The starting design is a 63-residue minibinder that lays its first helix and two strands against the PIK helical domain of mouse phosphatidylinositol 3-kinase C2 domain-containing subunit gamma. All structures and binding effects here are computed, not measured.

Target sequence: RTDHEEPPRECLKHIAKLSQKKSPLLLSEEKRRYLWFYRLYCNNENSSLPLVLGSAPGWDEETVSEMHAILRRWTFSHPWEALGLLTSRFPDQDIREVAVQQLDTLLTDELLDCLPQLVQAVKFEWNLESPLVELLPRRPLQSIRVAHCLYWLLRDAQGEAYFKSWYQELLAALQFC

Starting design: DERERERRRQFRLRAGRANLIDRLAREIGSLEVYARVEEDGDTARIEVFHGDRIERETVDLAD

Predicted starting complex, target first:
């Protein structure tokens, strides 16, 4: 049935099975429609927020409103679960702001573990006036270990021809601090 | 007003980029698909990368 009655137990198992995938980009259109249809039964125990939001059918106002409603009531099991929201799939700044707020709660060691992914995620930004770009020079002010790691990651990232100027700007911001 | 119209236009372009990346990532079977956008008046050029592979599309921003 498609009238939002409680799904059969098999549907809940299917949601959990599909949520073992790392990205909705690897799910068929049929499977993405399945996850979006059952979006109200997805939570941090059987799914993940990037998968549920990434299954949305598009970016019209009604869909975005529903995405924001899910975002507002979502409980993250761990802050690093928000990393999947920092891809180009989520152009909405409210979604990206929540993701960065979660990642900003990471302890130094946790931040260091995901810092390579954060540096690479800069390539998904529209410009350098985003929540992620604001986070990256701020946390080094609190830890020399983060500053050292970020410096080398940014220096290596300058080899990306199409994003070289962006990484040069981030390096300048880091050294100014 | 004019600011709201510009915000919606920018949102559509960003969403269009996201949908293009999603389509190409599925076709290639890889998440290492990135895009850059250059705007020129009422058009935008989207360049999409997968390794050394570069693909380009022009998008009309009117509407």
């Amino acid at each position: 049935r498609t009238d939002h009655e409680e799904p059969p137990r098999e549907c809940l198992k299917h949601i959990a099975k599909l949520s073992q995938k790392k990205s909705p980009l690897l799910l068929s259109e049929e499977k993405r429609r399945y996850l979006w249809f059952y979006r109200l039964y997805c939570n941090n125990e059987n799914s993940s927020l990037p998968l549920v939001l990434g299954s949305a059918p598009g970016w019209d106002e009604e869909t975005v409103s529903e995405m924001h409603a899910i975002l507002r009531r979502w409980t993250f099991s761990h802050p690093w679960e928000a990393l999947g929201l920092l891809t180009s799939r989520f152009p909405d700044q409210d979604i990206r702001e929540v993701a960065v707020q979660q990642l900003d709660t990471l302890l130094t060691d946790e931040l260091l573990d995901c810092l390579p992914q954060l540096v690479q995620a800069v390539k998904f930004e529209w410009n350098l006036e985003s929540p992620l770009v604001e986070l990256l020079p701020r946390r080094p002010l609190q830890s020399i270990r983060v500053a050292h790691c970020l410096y080398w990651l940014l220096r290596d990232a300058q080899g990306e021809a199409y994003f070289k100027s962006w990484y040069q700007e981030l390096l300048a911001a880091l050294q100014f601090c | 007003d004019e600011r709201e119209r510009e915000r919606r236009r920018q949102f559509r372009l960003r969403a269009g980029r996201a949908n293009l990346i999603d389509r190409l990532a599925r076709e290639i079977g890889s998440l290492e698909v990135y895009a850059r956008v250059e705007e020129d008046g009422d058009t935008a050029r989207i360049e999409v990368f997968h390794g050394d592979r570069i693909e380009r599309e022009t998008v009309d921003l009117a509407d």

On the binder's helix, F11 meets target W59 and V64, while L13, R14 and R17 gather around target W126. Binder loop residue L31 rests on target L25. From the strands, Y34, R36 and F49 cover target K123, F124, Y162 and F163. Each variant makes swaps in the best binder so far, called the template, and is compared with it.

## Variant 1

If L31→P and F49→R are introduced, predicted binding stays about the same. The swaps alter the loop against target L25 and remove an aromatic ring beside target Y162 and F163. The variant cannot be placed reliably, so contacts do not explain the tie. The template stays.

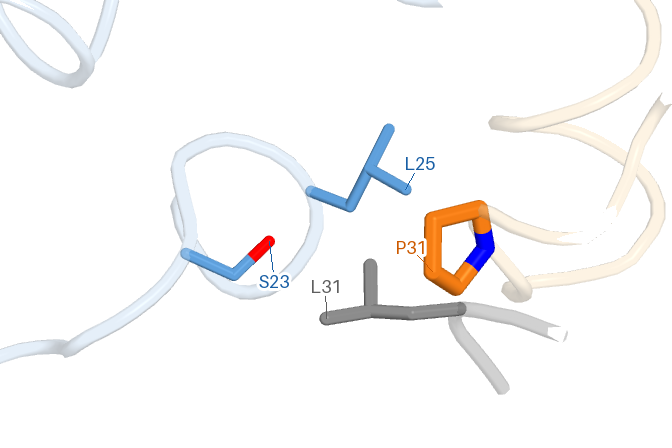
L31→P near target S23 and L25, with the old side chain gray, the new one orange and target residues blue. Only one of the repeated predictions is pictured each time, with dashes for its possible hydrogen bonds; the text goes by what most predictions agree on, which may be fewer bonds.

## Variant 2

The variant with D22→E, F49→W and I54→V is predicted to gain affinity. On the helix, D22 only grazes the target, whereas the longer E22 forms a salt bridge with target R89. W49 keeps the packing on target Y162 and F163, and V54, on the third strand, makes no lasting contact. The bridge or the larger ring may help, but neither is tested alone. This becomes the template.

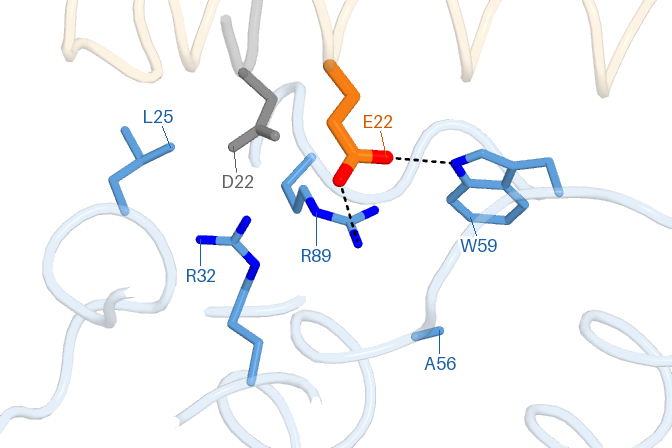
D22→E near target L25, R32, W59 and R89.

## Variant 3

At a glance, L13→I, V33→Y and R36→V seem to hurt predicted binding badly. In the template, L13 touches target W126, loop residue V33 skims target S88 and F124, and R36 hydrogen-bonds to the target Y162 backbone. Valine's side chain cannot make that bond, though the new arrangement is too uncertain to confirm a cause. The swaps are dropped.

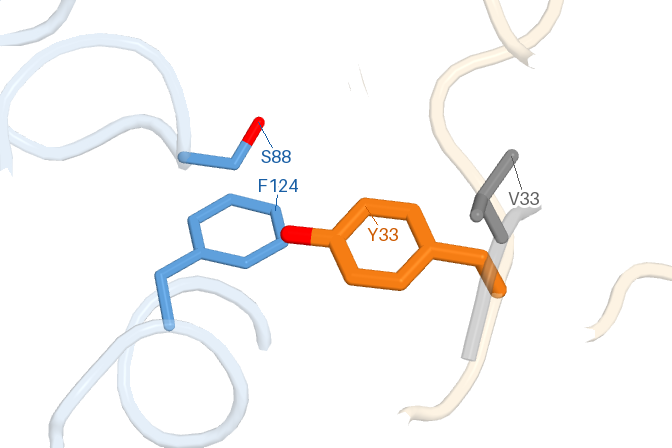
V33→Y near target S88 and F124, with the old binder overlaid on the new pose.

## Variant 4

Put simply, R14→H, G29→M and Y34→I are expected to make the binder stick far less tightly. R14 and loop residue G29 have little contact to lose, but Y34 hydrogen-bonds to target K123 and lies against target F124 and F163. Losing its ring and hydroxyl may matter, although no dependable placement emerges. The template stands.

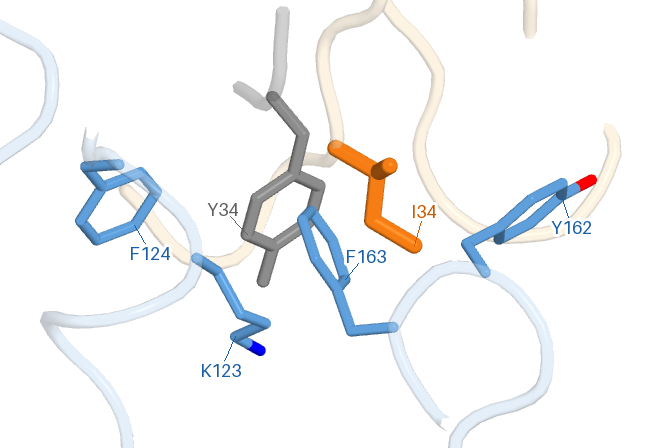
Y34→I among target K123, F124, Y162 and F163.

## Variant 5

If R26→Y, L31→T and R36→I go in, computed binding weakens sharply. Replacing R26 on the helix removes a positive charge near target R32, which might seem helpful. However, the variant also gives up the leucine against target L25 and T87 and the arginine bonded to target Y162. Its own contacts are uncertain, and it is set aside.

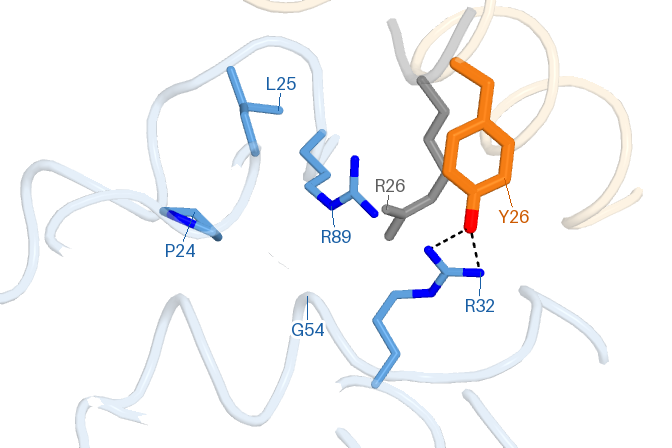
R26→Y near target L25, R32 and R89.

## Variant 6

The F11→K, L13→V and E22→W variant is predicted to lose affinity. K11 trades packing across target D60, E61 and V64 for a salt bridge to E61. V13 still touches target W126, while W22 exchanges the bridge to target R89 for packing on target P24, L25, W59 and F90. The new contacts apparently fall short of the old, and the template stays.

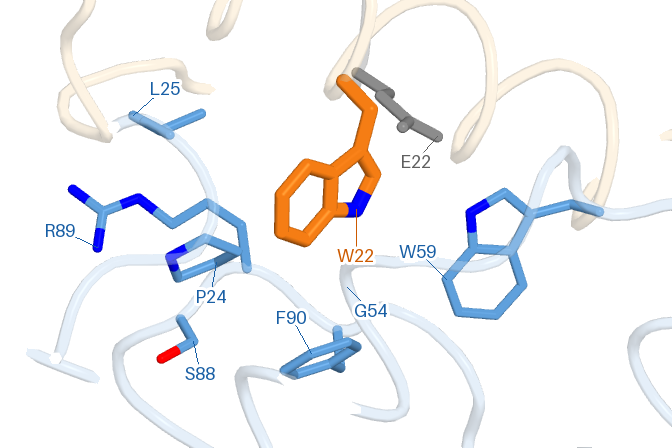
E22→W among target P24, L25, W59, R89 and F90.

## Variant 7

On a quick pass, E22→Y, L31→H and R36→M seem very damaging to modelled binding. They remove the charge paired with target R89, put a polar ring where leucine meets target L25, and take away the hydrogen-bond donor to target Y162. Without a trustworthy structure, the blame cannot be divided. None is kept.

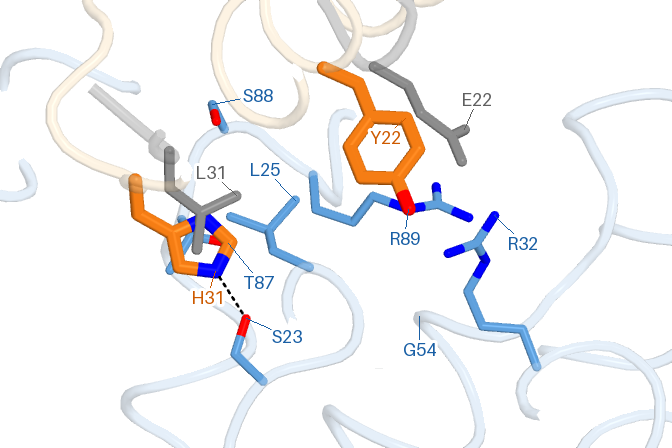
L31→H and E22→Y near target L25, T87, S88 and R89.

## Variant 8

In short, R17→K, E22→Q and W49→A loosen the predicted grip greatly. The template's R17 bonds to the target F124 backbone, which lysine may not reproduce. Glutamine cannot form a salt bridge with target R89, and alanine offers little surface to target Y162 and F163. These remain inferences, since the variant's position is unresolved. The template is unchanged.

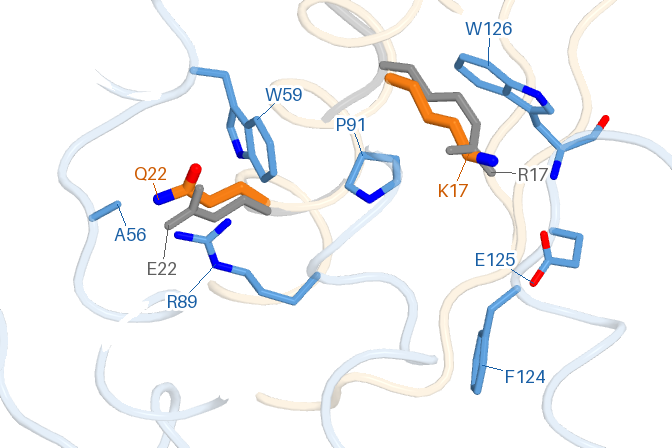
R17→K and E22→Q near target R89, F124 and W126.

## Variant 9

If R14→L and W49→R are introduced, predicted binding improves greatly. R14 only brushes target Q93 and W126, whereas L14 settles against target W59, P91 and D92. R49 retains contact with target Y162 but not F163, and binder R17 loses its bond to target F124. Leucine covering the nonpolar tryptophan and proline rings plausibly drives the gain, though it is not isolated. Both swaps enter the template.

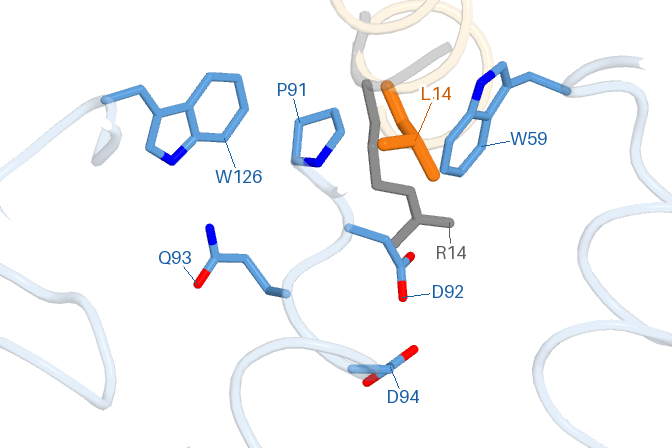
R14→L beside target W59, P91, D92 and W126.

## Variant 10

The L14→R, I21→V and E22→D variant is expected to lose a great deal of affinity. R14 and D22 form salt bridges with target D92 and R89, respectively, and V21 on the helix still meets target S88. The bridges seemingly cannot offset losing L14's packing and the backbone bond from binder L31 to target S88. The template stands.

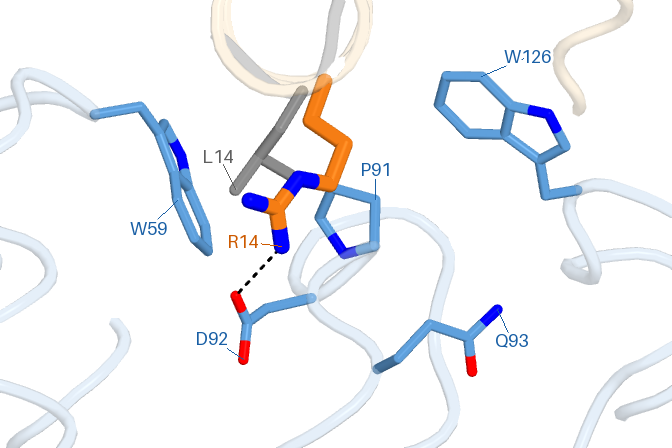
L14→R beside target W59, P91, D92 and W126.

## Variant 11

At first look, E22→D and L31→P seem to hurt computed binding severely. E22 hardly engages the target in this template, while D22 bonds to target W59 and R89. P31 holds target L25 and S88 but sheds leucine's contacts with target L26, T87 and R89. Binder L14 also slips off target W59. Lost packing may outweigh the polar gains here, and the variant is dropped.

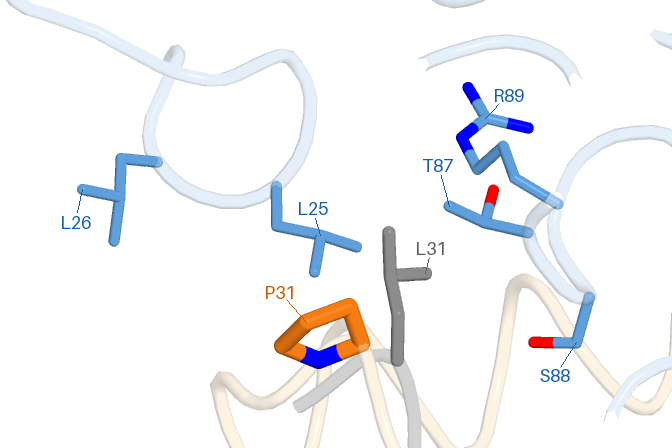
L31→P near target L25, L26, T87, S88 and R89.

## Variant 12

Put simply, R17→V, E22→D and L31→P are predicted to make the binder stick more tightly. D22 and P31 repeat their contacts from variant 11, which differs only at position 17, so R17→V accounts for the turnaround. The template's R17 hydrogen-bonds to the target P91 backbone; V17 instead packs against that proline while still touching target W126. A compact nonpolar group probably suits the space between these rings. All three swaps carry forward.

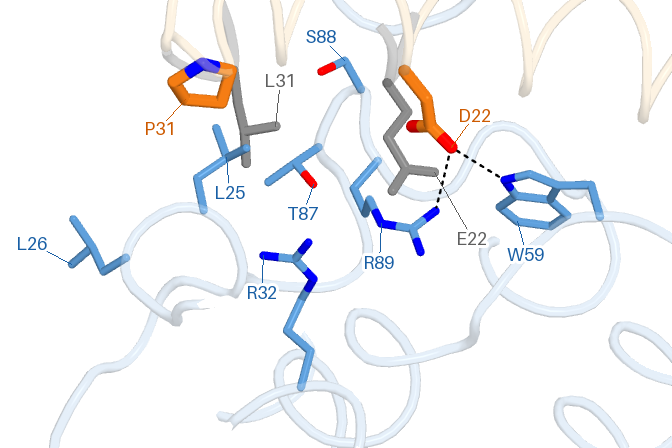
L31→P and E22→D near target L25, W59, S88 and R89.

## Variant 13

If L14→R, D22→R and V37→I go in, modelled binding stays about level. The binder shifts, and this time R14 keeps the packing on target W59 and P91 while bridging to target D92. On the first strand, I37 adds a backbone hydrogen bond with target W126. Meanwhile, R22 loses the bonds to target W59 and R89, and binder F11 loses its packing. Gains and losses may cancel, and the template stays.

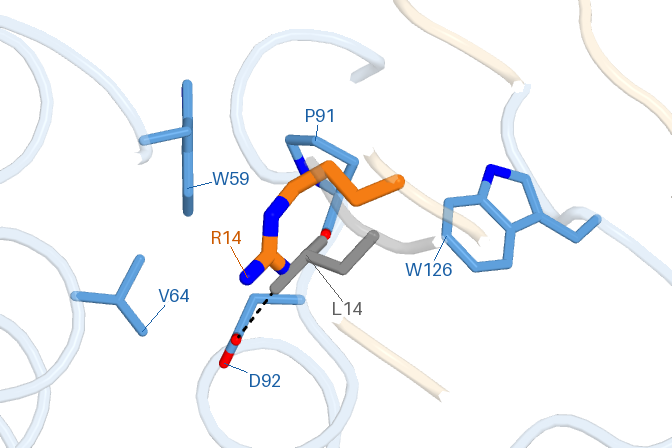
L14→R near target W59, V64, P91 and D92.

## Variant 14

The F11→R and R36→V variant is predicted to lose affinity heavily. R11 pairs with target E61 but abandons target D60 and V64. The short V36 scarcely reaches target Y162, losing both the backbone bond there and the packing on target W166. Either loss could be responsible, and neither swap is kept.

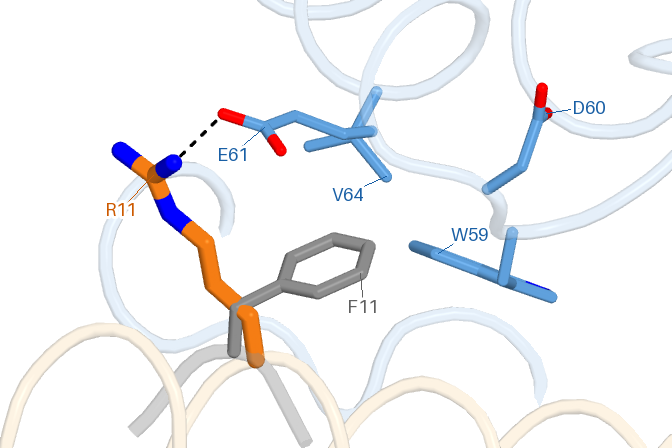
F11→R beside target W59, D60, E61 and V64.

## Variant 15

In brief, P31→T and Y34→R seem to harm predicted binding greatly. T31 preserves the loop's contacts with target L25 and S88. R34 covers the same residues as tyrosine but brings a positive charge close to target K123, and binder D22 loses its bridge to target R89. Repulsion is a plausible contributor. The template is retained.

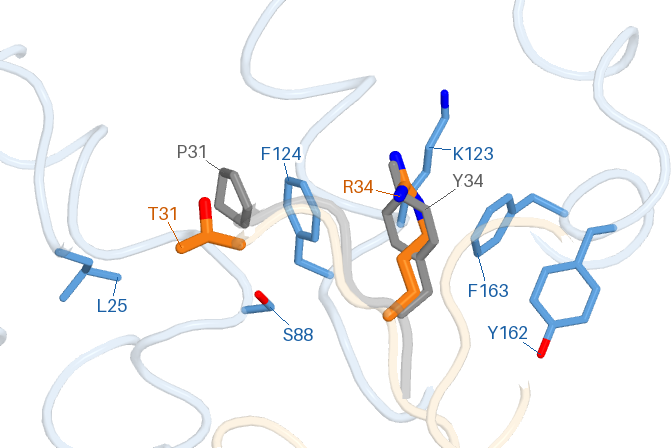
Y34→R and P31→T near target L25, S88, K123, F124 and F163.

## The resulting design

The best design overall is variant 12: DERERERRRQFRLLAGVANLIDRLAREIGSPEVYARVEEDGDTARIEVRHGDRVERETVDLAD

It carries R14→L, R17→V, L31→P, F49→R and I54→V, with position 22 back at aspartate. Its interface is modelled with confidence, and its predicted binding is far better than the starting design's.

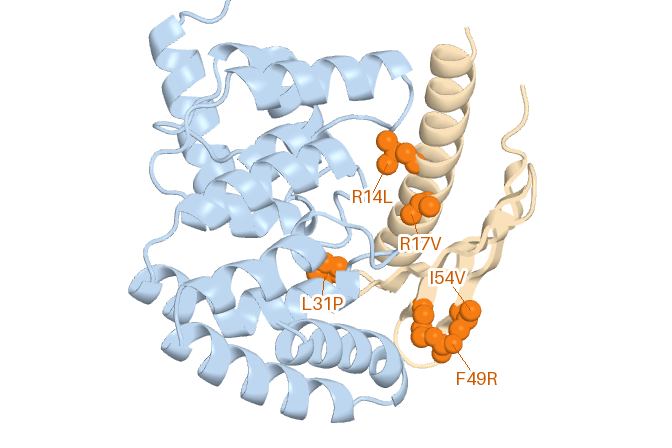
The whole final complex, with the target pale blue, the binder pale orange and side chains that differ from the start as orange spheres.

## What this target wants

The predictions favor a largely nonpolar helix face: F11 against target D60, E61 and V64, and L13, L14, V17, A18 and I21 across target W59, P91 and W126. Valine over arginine at 17 has the most direct support. Arginine at 14 is tolerated in a shifted pose that preserves its packing. An acidic residue at binder position 22 can pair with target R89, and proline at 31 is acceptable alongside V17, without evidence that it helps alone.

On the strands, the predictions favor aromatic Y34 against target K123, F124 and F163, and the long hydrogen-bond donor R36 at target Y162 and W166. Binder position 49 accepts an aromatic ring or arginine. Positive charge at 11 or 34, and aliphatic replacements at 34 or 36, are best avoided, although each appears only with other swaps. A new salt bridge seldom makes up for lost packing in these predictions.